Designing a nanobody against a PIN-family toxin

The target is a putative PIN-family toxin component of a toxin-antitoxin system from Eubacteriales: MSKIKVVADTNIFINSWFSSNHFYCDAVIDLIDNKKIELVFSQDTIGELFYVVKNFVYHAFNDKQIQFEYMHMLSEIFFESSSVNTSKTECPKIKDSSDEMFLKTAIESNADYIVSDDKESGMHIVKLDSIKIVNSKQFVSMYERLCV

The starting binder is a 125-residue nanobody: DVQLVESGGGLVQPGGSLRLSCAASGRTFSTYAMGWFRQAPGKAREFVVAISSDGSTRDAVSLEGRFTISRDNAKNTVYLQINSLRPEDTAVYYCASSPYDVIHSSIFRYGLAYWGQGTLVTVSS

Here is the predicted structure of the unmutated complex.
Amino acid sequence: MSKIKVVADTNIFINSWFSSNHFYCDAVIDLIDNKKIELVFSQDTIGELFYVVKNFVYHAFNDKQIQFEYMHMLSEIFFESSSVNTSKTECPKIKDSSDEMFLKTAIESNADYIVSDDKESGMHIVKLDSIKIVNSKQFVSMYERLCV
Amino acid sequence: DVQLVESGGGLVQPGGSLRLSCAASGRTFSTYAMGWFRQAPGKAREFVVAISSDGSTRDAVSLEGRFTISRDNAKNTVYLQINSLRPEDTAVYYCASSPYDVIHSSIFRYGLAYWGQGTLVTVSS
């Protein structure tokens, strides 16, 4: 009955919006845009996403209107998402400590999935009880099976 | 302003093919990104395929390459070729355009975009 609850790595958005040939990131973004999944942020994960997107649009476009449009898109996505406060949340340590915020967000929200294509972070070797850490292709394949 | 008018919808059998057209009015058609979305009954509007001004395309992975977009800038027209039609392809198909010449689906949904009124495609045996 309830939607699948998902924490998405920042690069899922960046790869879809600012790169080509990231078809499974595109599919994850389509699920978010169509409100098929419950997206969750923490203060740290939304903060990183706003910061990174601002930097990408500043360098990618000379037109202030499209720069603002991306910021508006992100604001609407955040407004429609769930959020949690992770200021006191603990998580396993990983190689890239800056990515621990995704683990904390998933733990605090009891998310079903963390979706990340980053093999270098150390997240994919972490075992969390009921939370699955998958790449974008794996997530889309699992979603299609669950909804058939 | 850009006005978009879709045509070519109708009743087709499973396994068949259909070509939709979208006539655009406006002097900026040749510089705009164009796309197709669809909305099945009771469902959200979903991305099908888009084409940039330079002819680069992006399609939804779930559609398995059955949908091909093309554009004819001399006629201000965008086409959608739908092959191997399935009952789940039954939907209202919408043409969209964006002045930002960007083909990821989010820019059409959240950004400034122009939309047609849609054309109904029904796939039934």

The site is largely helical. On the target, W17, Y70, M73 and I77 offer a hydrophobic surface, accompanied by the acidic D26, D30, D33, E69 and E76. The starting nanobody reaches it mainly through CDR3, with help from R58 in CDR2 and framework residues A44 and V61.

All structures and binding outcomes here are computational estimates, and none has been measured. Numbering is sequential along each chain and follows no antibody scheme. Every edit is to the binder, in CDR3 unless noted, and the starting design is the first running best.

1. Q: What does R109Y do?
A: It is expected to reduce affinity. Arginine forms salt bridges with target D30 and D33, whereas tyrosine only rests against D33. Elsewhere, binder Y100 gains a hydrogen bond to target Q65, but contacts with target N34 and S19 disappear. Losing the charge pairing may contribute, at least in this starting loop.

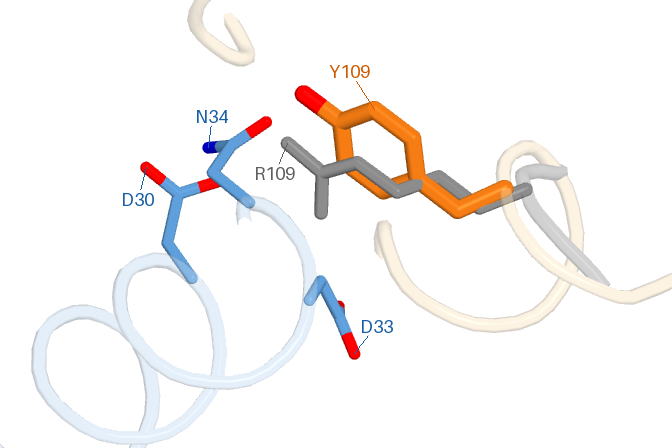
R109Y is shown with the old side chain in gray, the new one in orange, and target D30, D33 and N34 in blue. Each close-up shows one of several predicted models, with close polar atoms joined by dashes; the discussion ignores those that don't recur across predictions.

2. Q: How do S105Y, R109K and Y110G fare together?
A: The variant is a far poorer predicted binder. The original residues make polar contacts with target D30 or D33, and binder Y110 also covers target M73, E76 and I77. Glycine has no side chain to supply that cover, but the variant cannot be placed reliably, so the cause is uncertain.

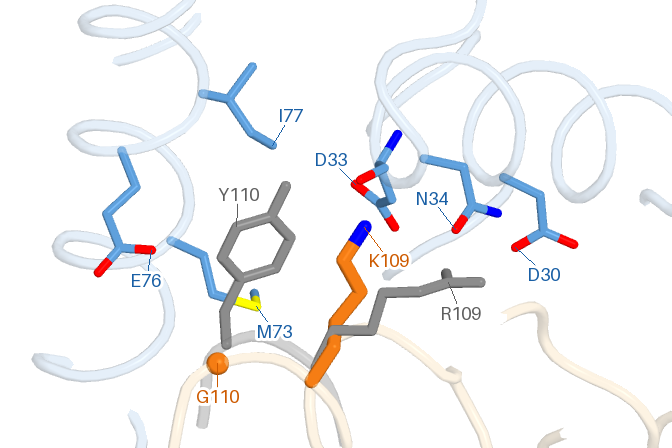
Y110G and R109K are overlaid on the earlier pose near target D30, D33, M73 and I77.

3. Q: What about Y100H, S106D and Y110K?
A: Predicted affinity falls sharply, and the new contacts are unresolved. Binder S106 normally hydrogen-bonds to target W17 and D33. Aspartate there could repel D33, although replacing both tyrosines may matter just as much.

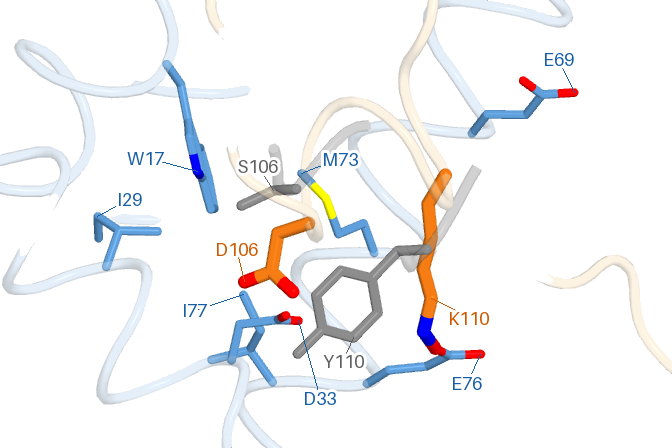
Y110K and S106D appear with target W17, D33, M73 and E76.

4. Q: What follows from Y100F, R109Y and G111N?
A: They are expected to reduce affinity greatly. The set repeats the edit from variant 1, removes a hydroxyl from the ring beside target Q65, I66 and E69, and enlarges a glycine whose backbone bonds to E69. No dependable structure emerges to explain the result.

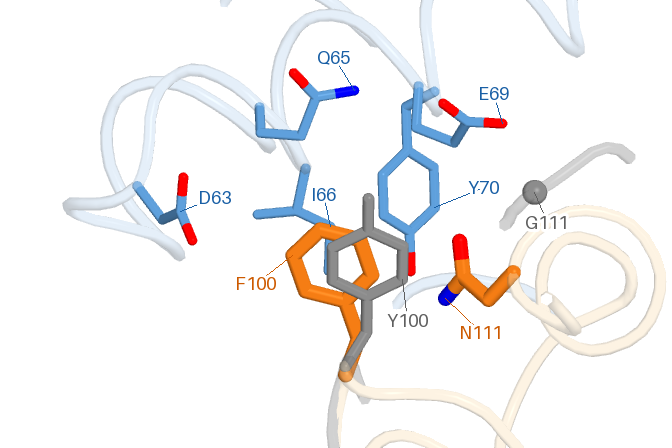
Y100F and G111N are overlaid on the earlier pose beside target Q65, I66 and E69.

5. Q: How does G111T do alone?
A: It gives a poorer predicted binder. Threonine touches target I66 but gives up the backbone hydrogen bond to target E69. Binder Y110 gains contacts with target H72 and E76, while binder R58 loses its bonds to the target backbone at S16 and S19. Glycine may permit a loop shape that larger residues disturb.

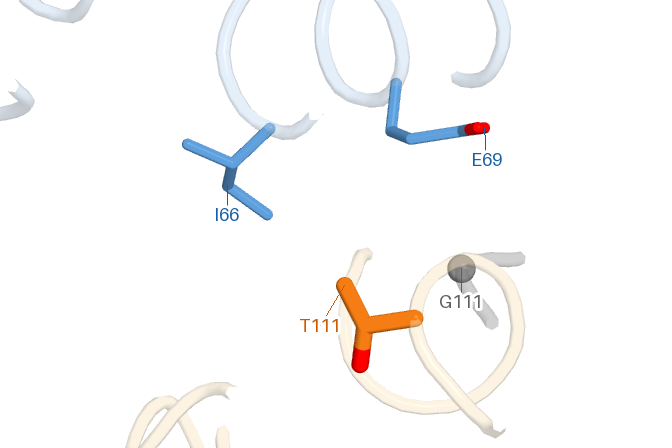
G111T is shown with target I66 and E69.

6. Q: What happens when R58F, in CDR2, joins S105R and Y110T?
A: A large loss of affinity is expected. Phenylalanine cannot reproduce arginine's salt bridge to target D26, the small serine bonded to target D30 becomes bulky, and the ring over target M73 and I77 goes. Any of these could contribute, and the binding geometry is uncertain.

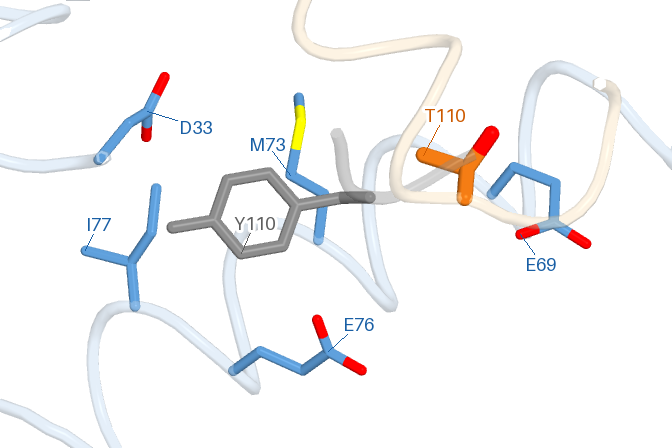
Y110T appears among target D33, M73, E76 and I77.

7. Q: How do Y100N, H104L and R109L compare with the running best?
A: Together they are expected to reduce affinity. Binder N100 hydrogen-bonds to target E69 in place of tyrosine's broader packing. Binder L104 keeps target W17 but loses Y70 and M73, and binder L109 touches target D33 without salt bridges. Binder R58 gains a salt bridge to target D30 but releases the backbone of S16 and S19. The losses seem to outweigh the gains.

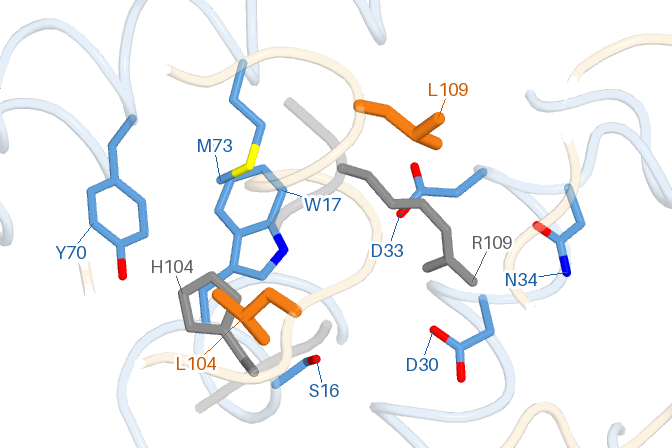
H104L and R109L are shown with target W17, D30, D33, Y70 and M73.

8. Q: What is the effect of Y100W by itself?
A: The result is a much poorer predicted binder. Tyrosine lies against target Q65, I66 and E69, and the larger tryptophan may not fit there. Crowding is only an inference, since the variant has no trustworthy placement.

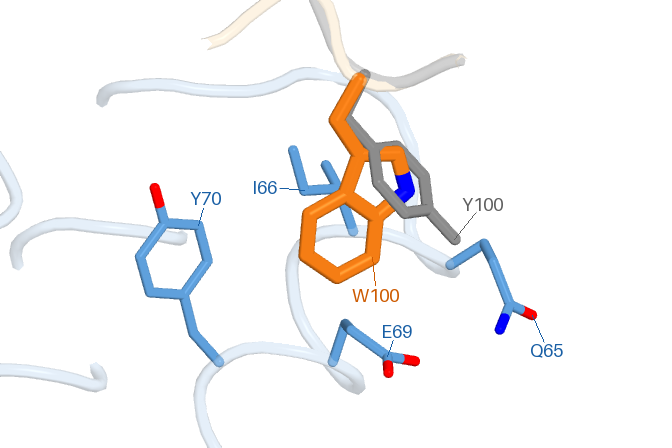
Y100W is overlaid on the earlier pose beside target Q65, I66, E69 and Y70.

9. Q: What does V102I do?
A: It is expected to enhance affinity, and this variant becomes the running best. Valine touches target F61, while isoleucine keeps that contact and also reaches target Y70. The extra carbon probably fills hydrophobic space between the aromatic rings while preserving valine's branched shape.

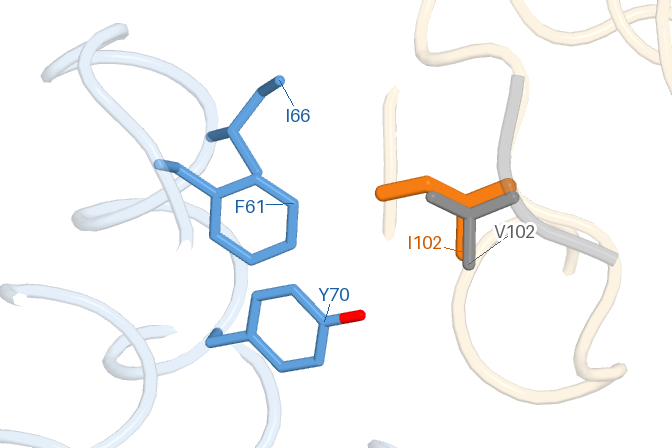
V102I appears with target F61, I66 and Y70.

10. Q: With I102 in the binder, how does G111T fare?
A: Predicted affinity drops steeply. Glycine now only grazes target E69, and threonine's contacts cannot be assigned. This second setback suggests that glycine matters for its small size or backbone freedom, even when it makes little direct contact.

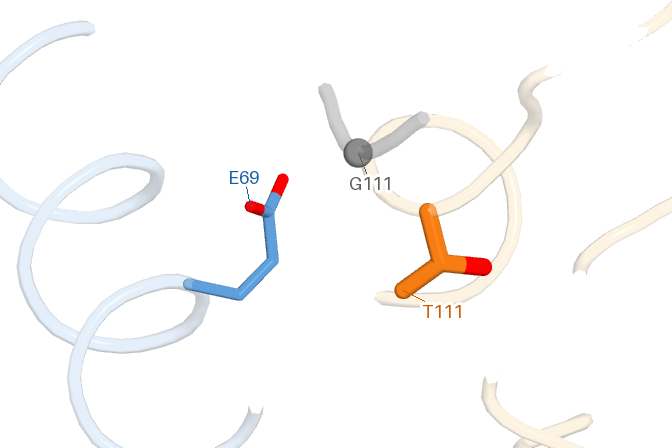
G111T is overlaid on the earlier pose next to target E69.

11. Q: What comes of I107F, Y110R and L112I?
A: The variant is a better predicted binder, and all three edits join the running best. Binder F107 extends from target M73 to E69 and Y70. Binder R110 retains packing against target D33, M73 and I77 and adds salt bridges to D33, E76 and E80. Binder I112 settles against target E69, which leucine only brushes, while binder H104 loses target M73. Arginine's long stem and charged tip plausibly suit this mixed hydrophobic and acidic patch, though no edit is isolated.

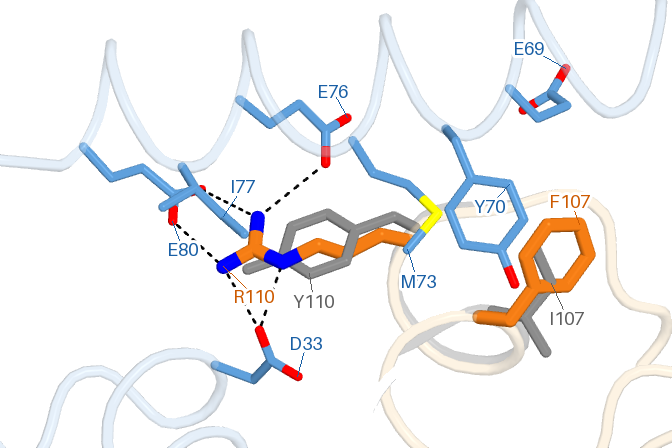
Y110R and I107F are shown with target D33, Y70, M73, E76 and E80.

12. Q: What about Y100W, I102R and S105D?
A: They are expected to reduce affinity severely, and no clear binding arrangement emerges. Y100W is already unfavorable alone. In addition, arginine brings charge to a position nestled against target F61, I66 and Y70, and aspartate could repel target D30, the serine's hydrogen-bond partner.

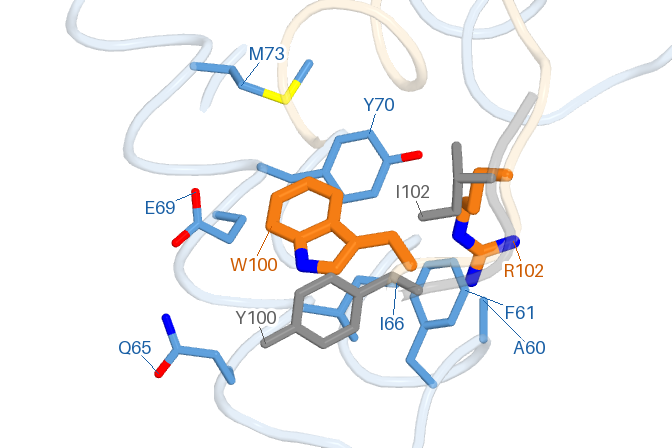
Y100W and I102R are overlaid on the earlier pose near target F61, Q65, I66 and Y70.

13. Q: How do Y100T, G111H and I112Y turn out?
A: This is a far poorer predicted binder. It removes the ring beside target Q65 and I66 and introduces rings at both positions facing target E69. Histidine fits the pattern of unfavorable replacements for binder G111, but the structure is too uncertain to show what happens.

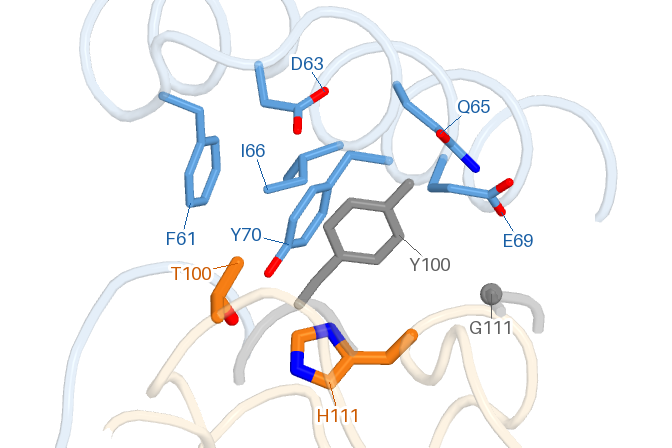
Y100T and G111H appear with target Q65, I66 and E69.

14. Q: What do F107L, R110K and I112M do?
A: Expected affinity is greatly reduced, although each edit keeps its hydrophobic or positive character. Leucine may cover target Y70 and M73 less well than phenylalanine, and lysine may not span target D33, E76 and E80 as arginine's broad tip does. Neither idea can be checked without a reliable model of the complex.

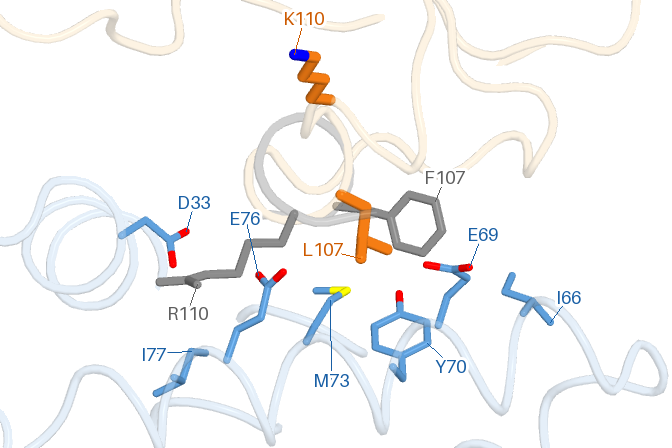
R110K and F107L are overlaid on the earlier pose with target D33, Y70, M73 and E76.

15. Q: What is the result of Y100N, S105K and R110T?
A: A much poorer predicted binder results, with its contacts undetermined. Threonine cannot keep the salt bridges to target D33, E76 and E80. Lysine might complement target D30 in charge, yet be too long for the serine's place.

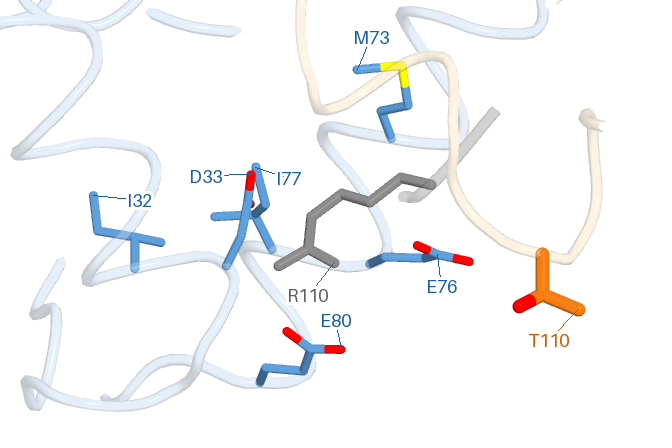
R110T is overlaid on the earlier pose among target D33, M73, E76 and E80.

16. Q: How do I102V, S106P and F107Y fare?
A: The trio is expected to reduce affinity sharply. Valine undoes the edit from variant 9, proline removes the hydroxyl at a position bonded to target W17 and D33, and tyrosine adds polarity near target M73. Proline may also bend the loop, but the variant's placement is unreliable.

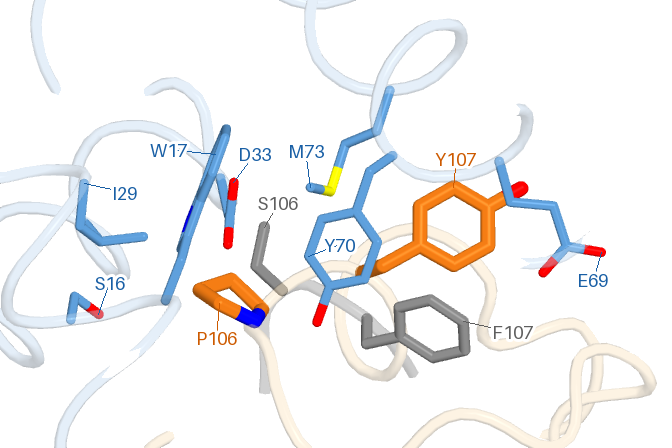
S106P and F107Y are shown with target W17, D33, Y70 and M73.

17. Q: What happens with Y100W, S105H and S106G?
A: Predicted binding is far weaker, with no well-defined complex. The edits replace the serines that hydrogen-bond to target W17, D30 and D33. Because Y100W alone causes a large predicted loss, this variant says little about the serines themselves.

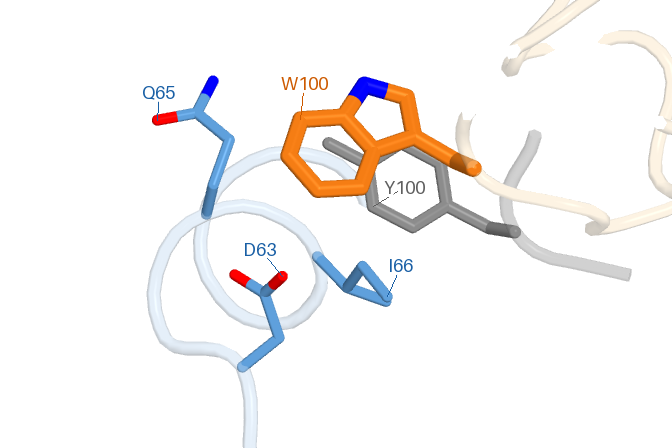
Y100W appears beside target D63, Q65 and I66.

18. Q: What follows from Y100A, H104K and R109L?
A: They are expected to enhance affinity, and all enter the running best. Binder K104 leaves histidine's partners, target W17 and Y70, to form a salt bridge with D26 and hydrogen bonds to the backbone of S16 and S19. Binder R58 gives up those same interactions. Binder A100 loses target Q65 and I66 and only skims E69, while binder L109 stays against target D33 without arginine's bond to N34. In the binder's framework, A44 meets target K35, and E46 touches target N34 and pairs with K36. Lysine may suit the D26 site especially well, but the edits share the credit.

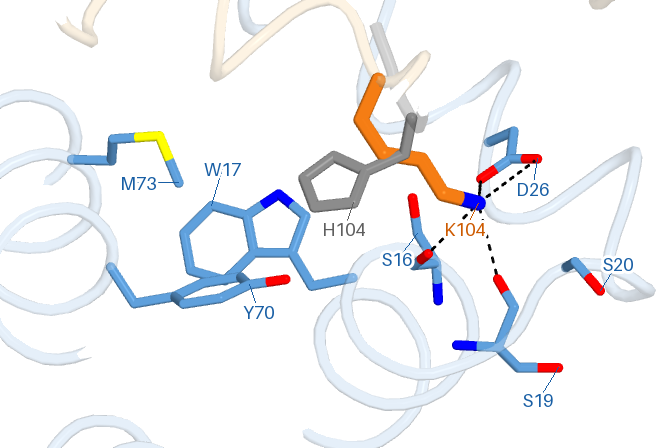
H104K is shown with target S16, W17, S19, D26 and Y70.

The overall best is variant 18, a far better predicted binder than the start, carrying Y100A, V102I, H104K, I107F, R109L, Y110R and L112I: DVQLVESGGGLVQPGGSLRLSCAASGRTFSTYAMGWFRQAPGKAREFVVAISSDGSTRDAVSLEGRFTISRDNAKNTVYLQINSLRPEDTAVYYCASSPADIIKSSFFLRGIAYWGQGTLVTVSS

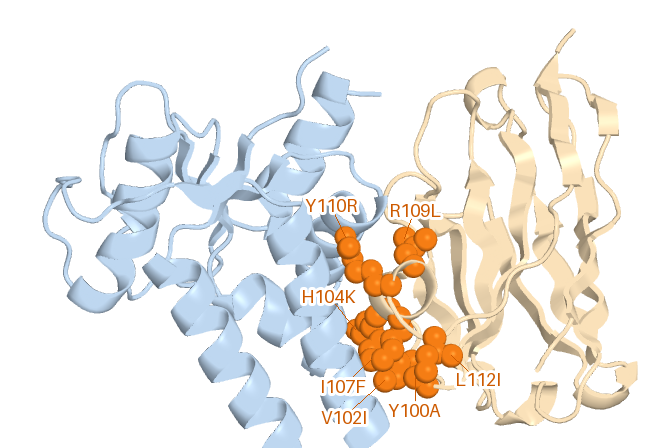
The whole final complex shows the target in pale blue and the binder in pale orange, with side chains that differ from the start as orange spheres.

For this target, the predictions favor a CDR3 that combines hydrophobic packing with well-placed positive charge. Binder K104 serves target D26 and the nearby backbone, binder R110 spans target D33, E76 and E80, and binder F107 covers target Y70 and M73. Between them, the binder's small, polar S105 and S106 supply hydrogen bonds to target W17, D30 and D33. Outside the loop, binder R58 pairs with target D30, and binder E46 with target K36.

The predictions also favor isoleucine at binder position 102, the only gain traced to a single edit, although it is not among the final interface contacts. Alanine at 100 and leucine at 109 are acceptable in the final combination, so not every starting contact needs preserving.

The clearest binder edits to avoid are Y100W and G111T, each unfavorable alone. With less certainty, because the edits come in groups, the predictions also discourage other replacements for G111, changes to S105 or S106, and lysine, threonine or glycine at 110. Even on this acidic surface, positive charge appears to help only when the side chain has suitable reach and shape.